# Substitutions at the interface of an antibody Fv with a RelE/ParE family toxin

A proline stands where a short loop gives way to a helix on the surface of the target, a type II toxin-antitoxin system RelE/ParE family toxin from Atopobiaceae. Around it, two helices present small and aliphatic side chains bordered by aspartates and glutamates. The binder is an antibody Fv, made of VH and VL domains.

Target sequence: MACEVVVTDEAKEDLDAAVLYLTESLGVPAAAGDLLDAFDGFVAKVEAFPLMYPTARESRLARLGYRKAALEGYLALYRVKGEKVYVAHVFHQSQDYARLV

Starting design: VH: EVQLVESGGGLVQPGGSLRLSCAASGFTGPDRESNWVRQAPGKGLEWVGQIIMSKYTPTTHYAESVKGRFTISRDDSKNSLYLQMNSLKTEDTAVYYCARMGSKEYRDRFYWGQGTTVTVSS VL: DIVMTQTPLSLSVTPGQPASISCKSSQSLVSSDGKSLLNWVLQKPGQSPQRLIYEASNRQSGVPDRFSGSGSGTDFTLKISRVEAEDVGVYYCMQDVYWLTFGQGTKLEIK

Predicted structure:
């Protein structure tokens, strides 16, 4: 059975900030659209296959149960808890995201 | 079938306001990027502004000629896109089109309405 | 700001003859996936615009194969192998990497 996907308020704010950066700082709305498509695809995939993406290799994230999915130069951090998937963060791949969680 | 229908055009005096609507039907999947484009009489196509929708916070951007006077918004319950036009000038006289297009995996999707005419004149 | 420059701005063509329109962009239109996001749009008299070509060379569904697009990066060409009476109108190049920008338009007329 497909899992319920919960996108946390922090992940929503992260995604909005990424979109705003791509549009207003870099002036590349095409890239923002691509990120949003990748995010929707990611949500659909983890709804059907919660364990599709690997556990984060960073030791702190792994201890917290995070899995990591690549999204067009960004990544999503999520956890599986029962029959629910919690999307907790969206970071640029160059950030020190293990420290920021 | 995807359909975009603009409405709300008309005659208005300089300094006045109008709100244009773009009703979408038949559109399925992510509805991310909607644009307003205008065409002054006898002139070429001119981009007015864009809204990029996520499920959470829309992002808008405008051509310099309309910044501060025009506002793009969207009402998901009515599947409608709006262009609020304030402090109208005679230079804003044009046919206004809404256009929607897909990103990366959906670039073959491009939809364009029939247009609505705005005339700004005393 | 991106500048899109079309040449020529006007064409007068005998039916059955070829036509060619150039579009130059002031910046590269190559996106992160390697595609050039250059579109060709036709506005027939009294009609709304319709897209002919996307990603520089892909024909929109329903567009006759006498229309072809080529080029990458900053230099692009639309070709019509044999112009027909129904091809009259104004042709615009349009980029969608950045904030949407149109060329000036090329008016195609039949002699």
């Amino acid at each position: 059975m497909a899992c319920e996907v919960v996108v946390t308020d922090e992940a929503k704010e992260d995604l909005d900030a990424a979109v705003l950066y791509l549009t207003e700082s870099l002036g590349v709305p095409a890239a923002a659209g691509d990120l949003l498509d990748a995010f929707d695809g990611f949500v659909a995939k983890v709804e059907a296959f919660p364990l599709m993406y690997p556990t984060a290799r960073e030791s702190r994230l792994a201890r917290l149960g995070y899995r990591k999915a690549a999204l067009e130069g960004y990544l999503a951090l999520y956890r599986v808890k029962g029959e629910k998937v919690y999307v907790a963060h969206v970071f640029h791949q160059s950030q020190d995201y293990a420290r920021l969680v | 079938e995807v359909q975009l229908v603009e409405s709300g055009g008309g005659l208005v005096q300089p300094g006045g306001s109008l709100r244009l609507s773009c009703a979408a039907s038949g559109f399925t999947g992510p509805d991310r990027e909607s644009n307003w484009v205008r065409q002054a009489p006898g002139k070429g196509l001119e981009w007015v502004g864009q809204i990029i929708m996520s499920k959470y916070t829309p992002t808008t951007h405008y051509a310099e000629s309309v910044k501060g006077r025009f506002t793009i918004s969207r009402d998901d319950s009515k599947n409608s896109l709006y262009l609020q036009m304030n402090s109208l000038k005679t230079e804003d006289t044009a046919v206004y089109y809404c256009a929607r297009m897909g990103s990366k995996e959906y670039r073959d999707r491009f939809y364009w309405g029939q247009g609505t005419t705005v005339t700004v004149s005393s | 700001d991106i500048v899109m420059t079309q040449t020529p701005l006007s064409l007068s063509v005998t039916p059955g003859q070829p036509a060619s329109i150039s579009c130059k962009s002031s910046q590269s239109l190559v996106s992160s996936d390697g595609k050039s996001l250059l579109n060709w749009v036709l506005q027939k008299p009294g009609q709304s615009p319709q897209r002919l070509i996307y990603e520089a060379s892909n024909r929109q569904s329903g567009v006759p194969d006498r229309f072809s697009g080529s080029g990458s990066g900053t230099d692009f060409t639309l070709k019509i192998s044999r112009v027909e009476a129904e091809d009259v109108g104004v042709y615009y190049c349009m980029q969608d990497v950045y904030w949407l920008t149109f060329g000036q338009g090329t008016k195609l007329e039949i002699k």

Residues are numbered sequentially along each chain, not by an antibody scheme. All structures are computed, and every effect on binding is a judgement drawn from how a model rates the predicted interface, not a measurement. Each variant is made from the running best, initially the starting design, and its substitution is carried forward only if it improves on that design.

## 1. VL S32D

The substitution S32D, in CDR-L1, is predicted to be strongly deleterious. VL Ser32 only grazes target Asp34 and Glu72, and with aspartate in its place the Fv cannot be positioned with confidence. A plausible cause is repulsion, since a carboxylate now sits beside acidic residues where there was a neutral hydroxyl. The starting design remains the running best.

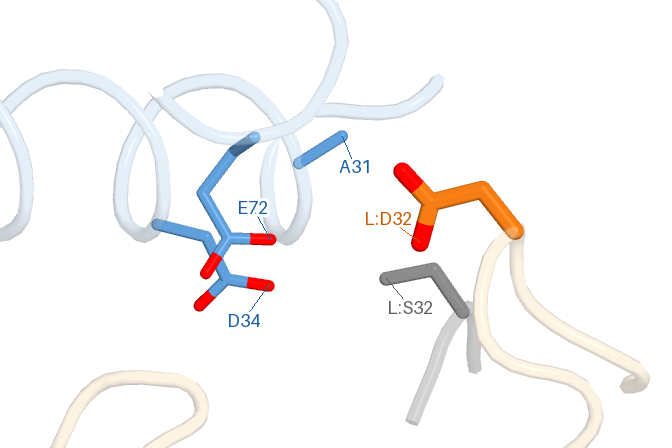
VL S32D, with the old side chain in gray, the new one in orange, and target Ala31, Asp34 and Glu72 in blue. These views use one predicted model apiece and draw its polar contacts as dashes; the description keeps to bonds found in a majority of the models.

## 2. VH Y56R

In CDR-H2, Y56R is predicted to be harmful. VH Tyr56 rests against target Lys12 and Leu15. Arginine keeps the contact with Lys12, forms a salt bridge to target Glu13 and hydrogen-bonds through its backbone to Asp16, but leaves Leu15. Neighbouring VH Lys55 also gains contacts with target Lys12 and Phe39 and a salt bridge to Asp40. These additions apparently fail to compensate for an aromatic ring on the nonpolar part of the helix, and tyrosine is retained.

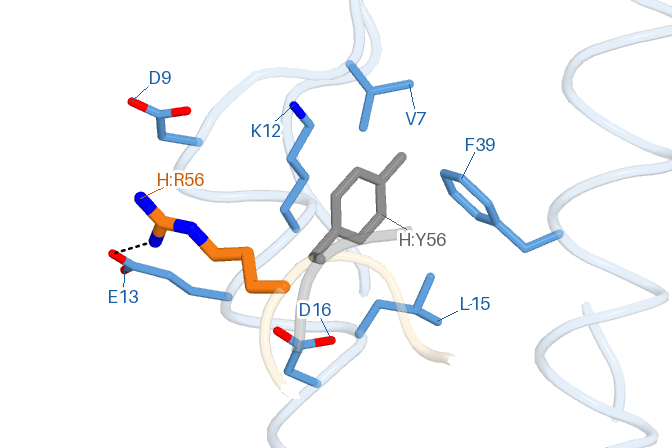
VH Y56R among target Lys12, Glu13, Leu15, Asp16 and Phe39.

## 3. VL Y98F

Y98F removes a hydroxyl from CDR-L3 and is predicted to be damaging. Phenylalanine lies against target Val28 as VL Tyr98 does, but the backbone hydrogen bond between adjacent VL Val97 and target Ala30 disappears. The hydroxyl has no evident bonding partner on the target, so it may act indirectly, by helping to position the CDR. The substitution is set aside.

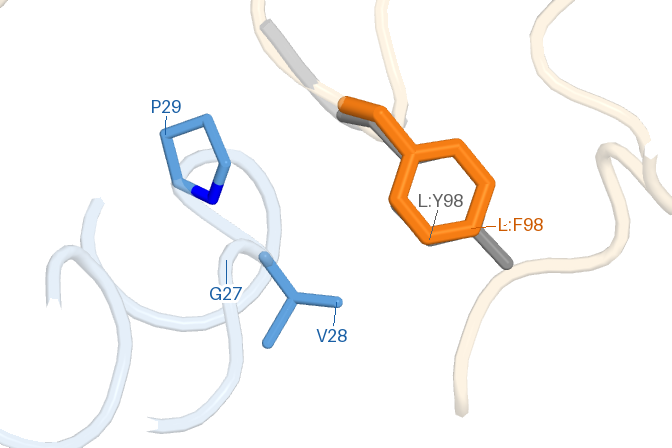
VL Y98F beside target Gly27, Val28 and Pro29.

## 4. VH E105P

The CDR-H3 substitution E105P is predicted to be severely harmful. VH Glu105 has no persistent contact with the target, yet the proline variant yields no reliable complex, so direct contacts do not explain the result. Proline restricts the backbone and lacks an amide hydrogen, which could distort a loop whose flanking residues engage target Asp34 and Asp37. Glutamate stays.

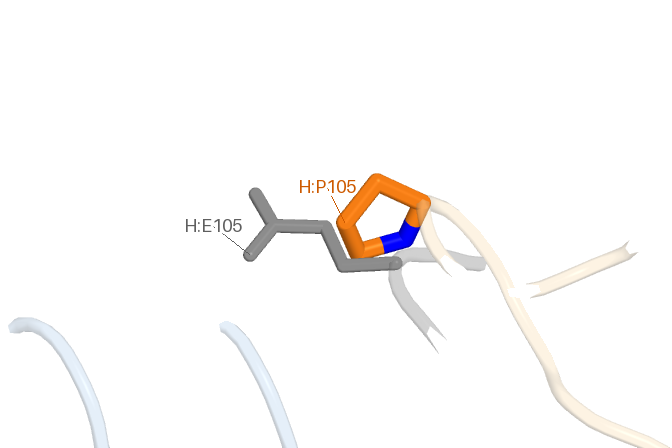
VH E105P, with no target residue near enough to be drawn.

## 5. VL Y98K

Placing lysine in CDR-L3, as Y98K, is predicted to be highly damaging. The ring of VL Tyr98 covers target Val28, whereas the lysine variant has no dependable binding geometry. A flexible, charged side chain probably suits this nonpolar target loop poorly, since the loop offers no acidic partner to offset the cost of shedding water. The running best is unchanged.

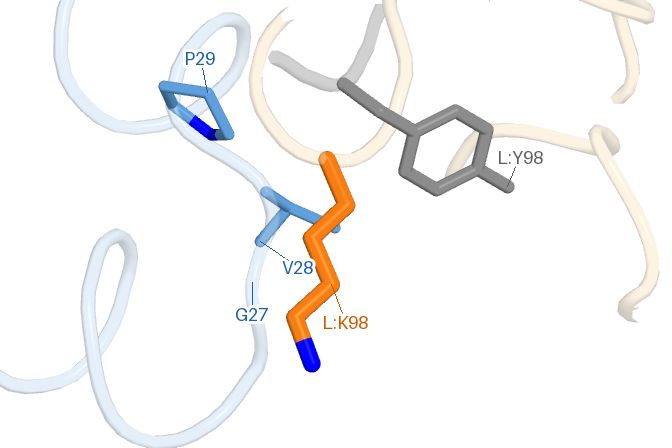
VL Y98K next to target Gly27, Val28 and Pro29.

## 6. VH R32I

R32I, in CDR-H1, is predicted to be strongly deleterious. VH Arg32 lies along target Leu36 and Asp37 and forms salt bridges with Asp37 and Asp40. With isoleucine, no trustworthy arrangement of the complex emerges. Isoleucine could in principle pack against leucine, but it cannot pair with carboxylates, which suggests that nonpolar contact alone is insufficient here. Arginine is kept.

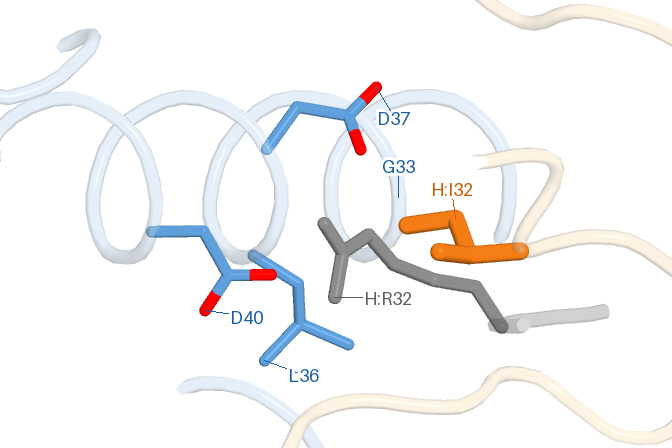
VH R32I facing target Gly33, Leu36, Asp37 and Asp40.

## 7. VH Y56K

The CDR-H2 substitution Y56K is predicted to be very harmful. It removes the ring that meets target Lys12 and Leu15, and the placement of the Fv becomes too uncertain to assign new contacts. Lysine fares worse than arginine in the same background, perhaps because it lacks even the flat guanidinium group as a partial stand-in for the ring. The variant is not carried forward.

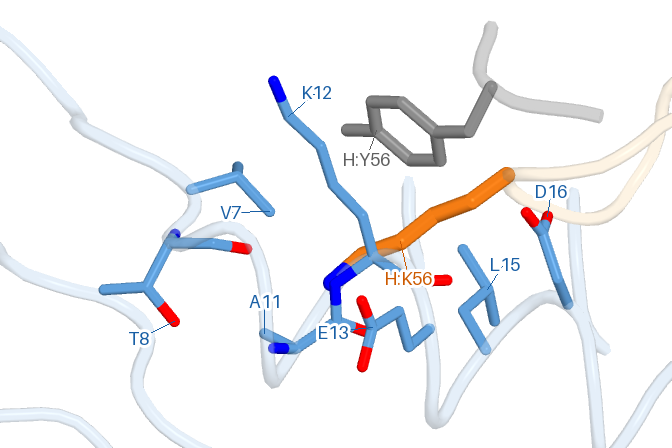
VH Y56K, overlaid on the earlier design's pose, near target Lys12, Glu13, Leu15 and Asp16.

## 8. VH Y56D

At the same position, Y56D is predicted to be severely damaging. Aspartate is too short and polar to reproduce the packing of tyrosine on target Lys12 and Leu15, and the model finds no convincing complex. Nearby target Asp16 may also repel it. Because side chains of either charge do poorly, the loss of aromatic surface is the likeliest common cause. VH Tyr56 remains.

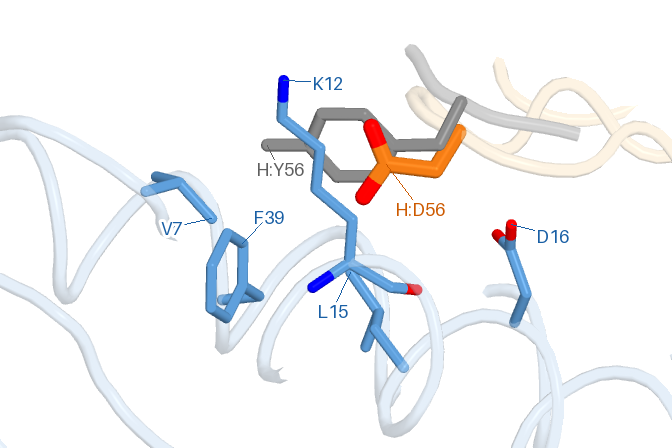
VH Y56D, superposed on the earlier design's pose, with target Val7, Lys12, Leu15, Asp16 and Phe39.

## 9. VH R32T

Introducing threonine into CDR-H1 through R32T is predicted to be highly deleterious. VH Arg32 bridges target Asp37 and Asp40, while the threonine variant cannot be docked reliably. A small polar residue thus serves no better than isoleucine. Both results point to a need for the reach and positive charge of arginine, although they do not separate the two properties. The starting design still stands.

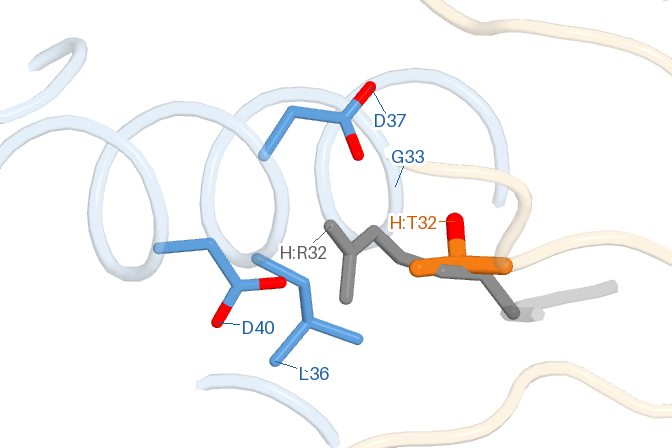
VH R32T opposite target Gly33, Leu36, Asp37 and Asp40.

## 10. VH S103F

S103F, in CDR-H3, is predicted to be deleterious. VH Ser103 sits against target Gly33 and hydrogen-bonds to its backbone and to Asp37. Phenylalanine contacts target Ala30 and Gly33 but makes neither bond. The salt bridge from VH Arg107 to target Asp34 is also lost, as is the backbone bond from VL Val97 to target Ala30. The ring seems to fit only by disturbing its neighbours, and serine is retained.

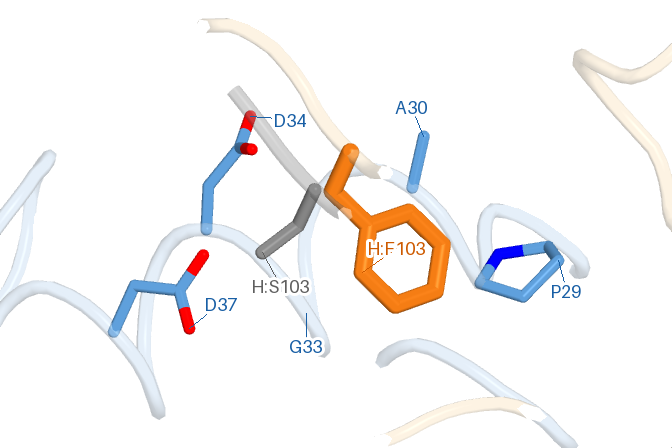
VH S103F with target Pro29, Ala30, Gly33, Asp34 and Asp37.

## 11. VL W99S

In CDR-L3, W99S is predicted to be severely harmful. VL Trp99 lies across target Thr23 and Pro29, on either side of the loop joining the helices. The serine variant has no well-defined position on the target. Replacing the broad indole with so small a side chain presumably leaves a gap over the proline ring, a favourable partner for aromatic residues. Tryptophan stays in place.

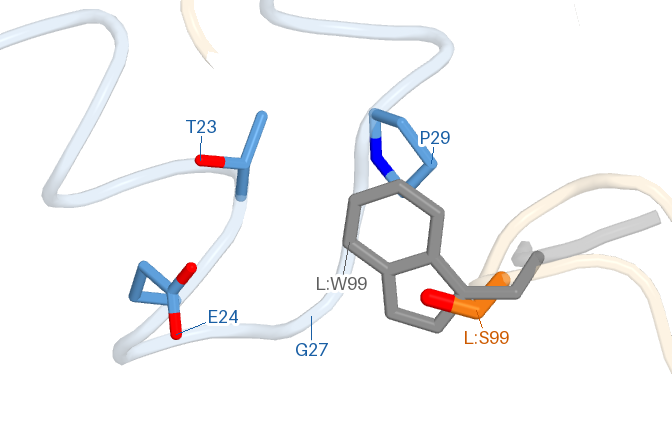
VL W99S beside target Thr23, Glu24, Gly27 and Pro29.

## 12. VH S54R

The substitution S54R, in CDR-H2, is predicted to be strongly damaging. VH Ser54 fits between the target helices, hydrogen-bonding to Asp16 on one and touching Leu36 on the other. Arginine leaves the complex unresolved by the model. Although a positive charge might seem suited to an acidic surface, this position probably has too little room for a long side chain. The variant is discarded.

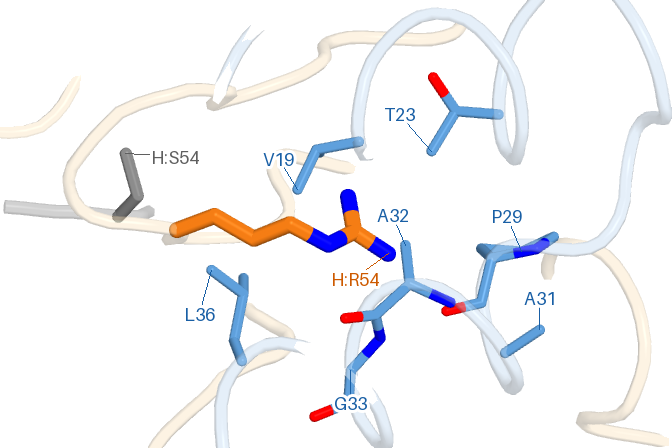
VH S54R, laid onto the earlier design's pose, among target Val19, Thr23, Pro29, Ala32 and Leu36.

## 13. VL Y98S

Y98S shortens a CDR-L3 side chain and is predicted to be harmful. Serine exchanges the packing of VL Tyr98 on target Val28 for a hydrogen bond to the backbone of target Gly27. VH Gln50 now touches target Pro29 and VL Trp99 reaches Gly27, but VH Ser103 no longer packs against target Gly33, and VL Val97 loses its backbone bond to target Ala30. That bond is also absent with phenylalanine, which supports a role for tyrosine in seating CDR-L3. Tyrosine is kept.

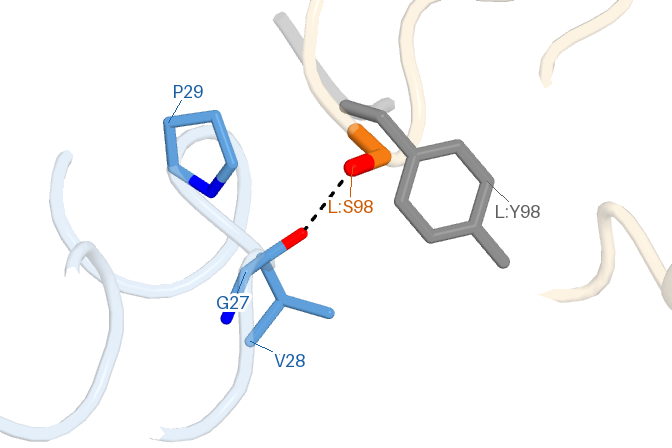
VL Y98S near target Gly27, Val28 and Pro29.

## 14. VL V97L

V97L lengthens a CDR-L3 side chain and is predicted to be strongly beneficial. VL Val97 engages the target only through its backbone hydrogen bond with Ala30. Leucine preserves that bond and also packs against target Val28. Its additional carbon probably lets it reach nonpolar surface that valine cannot, without displacing the main chain. This variant becomes the running best.

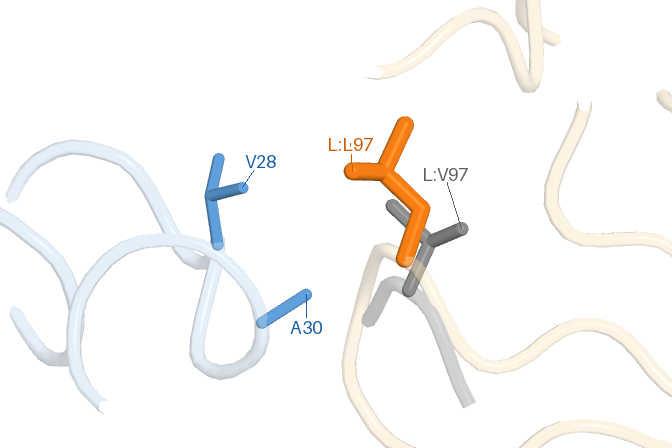
VL V97L alongside target Val28 and Ala30.

## 15. VH E33F

Added to VL V97L, the CDR-H1 substitution E33F is predicted to be advantageous. VH Glu33 only skims target Pro29, Ala30 and Gly33, none of which complements its charge. Phenylalanine settles on Pro29 and Gly33, and VH Lys55 gains a contact with target Asp40. Glycine leaves a flat patch on the helix, which together with the proline likely suits an aromatic ring better than a carboxylate. The running best now carries both substitutions.

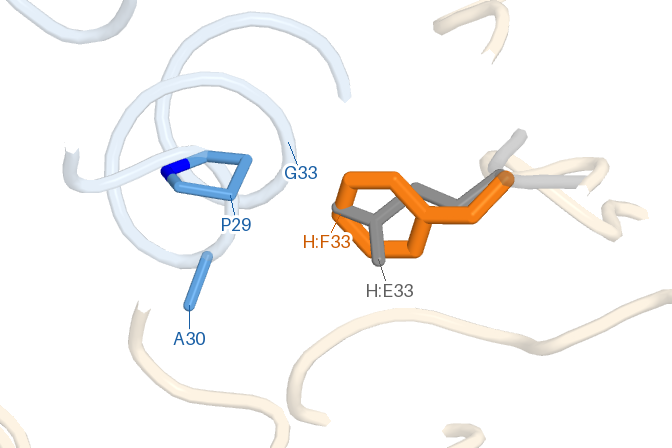
VH E33F facing target Pro29, Ala30 and Gly33.

## 16. VH Y56K

In the doubly substituted background, Y56K in CDR-H2 is predicted to be deleterious. VH Tyr56 here contacts target Lys12, Leu15 and Phe39. Lysine keeps only Lys12 of these, adding salt bridges to target Asp9 and Glu13 and a backbone hydrogen bond to Asp16. VH Lys55 shifts from target Asp40 to Lys12 and Leu15, and VH Ser54 replaces VH Thr57 in bonding to Asp16.

The penalty is milder than in the starting background, possibly because the improved packing elsewhere holds the complex together. Even so, new salt bridges again appear to be a poor exchange for the ring, and the substitution is not adopted.

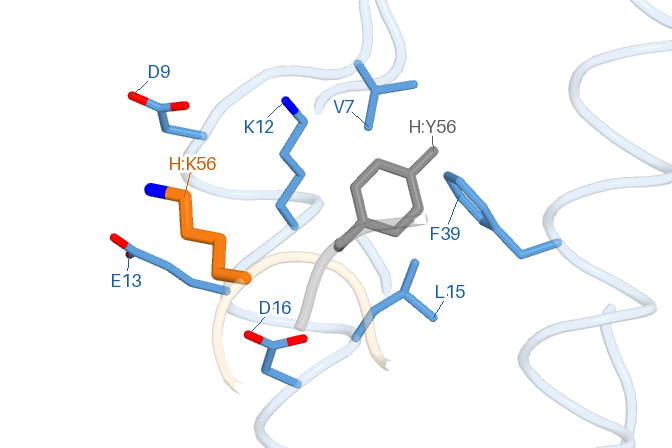
VH Y56K among target Asp9, Lys12, Glu13, Leu15, Asp16 and Phe39.

## The resulting design and the preferences of the site

The best design overall combines VL V97L with VH E33F. Its interface is modelled with confidence and is predicted to be much better than that of the starting design.

Final design: VH: EVQLVESGGGLVQPGGSLRLSCAASGFTGPDRFSNWVRQAPGKGLEWVGQIIMSKYTPTTHYAESVKGRFTISRDDSKNSLYLQMNSLKTEDTAVYYCARMGSKEYRDRFYWGQGTTVTVSS VL: DIVMTQTPLSLSVTPGQPASISCKSSQSLVSSDGKSLLNWVLQKPGQSPQRLIYEASNRQSGVPDRFSGSGSGTDFTLKISRVEAEDVGVYYCMQDLYWLTFGQGTKLEIK

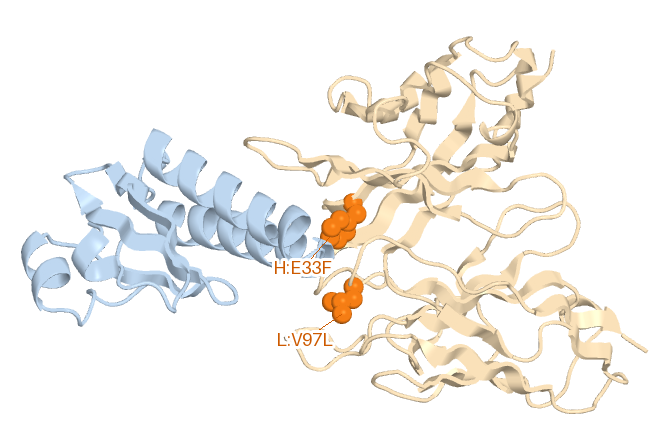
The whole final complex, with the target in pale blue, the Fv in pale orange, and the side chains changed by VL V97L and VH E33F as orange spheres.

The predictions favor a binder that covers the target from Val28 to Gly33 with nonpolar and aromatic side chains. VL Leu97 and Tyr98 meet Val28, VL Trp99 and VH Phe33 lie on Pro29, and the backbone of VL Leu97 bonds to Ala30. At VL position 98, tyrosine is preferred even to phenylalanine. A second patch, formed by target Lys12, Leu15 and Phe39, favors the ring of VH Tyr56 over every charged replacement tried.

Along the acidic border, the predictions favor polar residues of the appropriate length: the long, positive VH Arg32 for target Asp37 and Asp40, and small serines at VH positions 54 and 103, close to the helices. They disfavor bulk at those serines, negative charge at VL position 32, proline at VH position 105, and the exchange of an aromatic contact for new salt bridges or hydrogen bonds.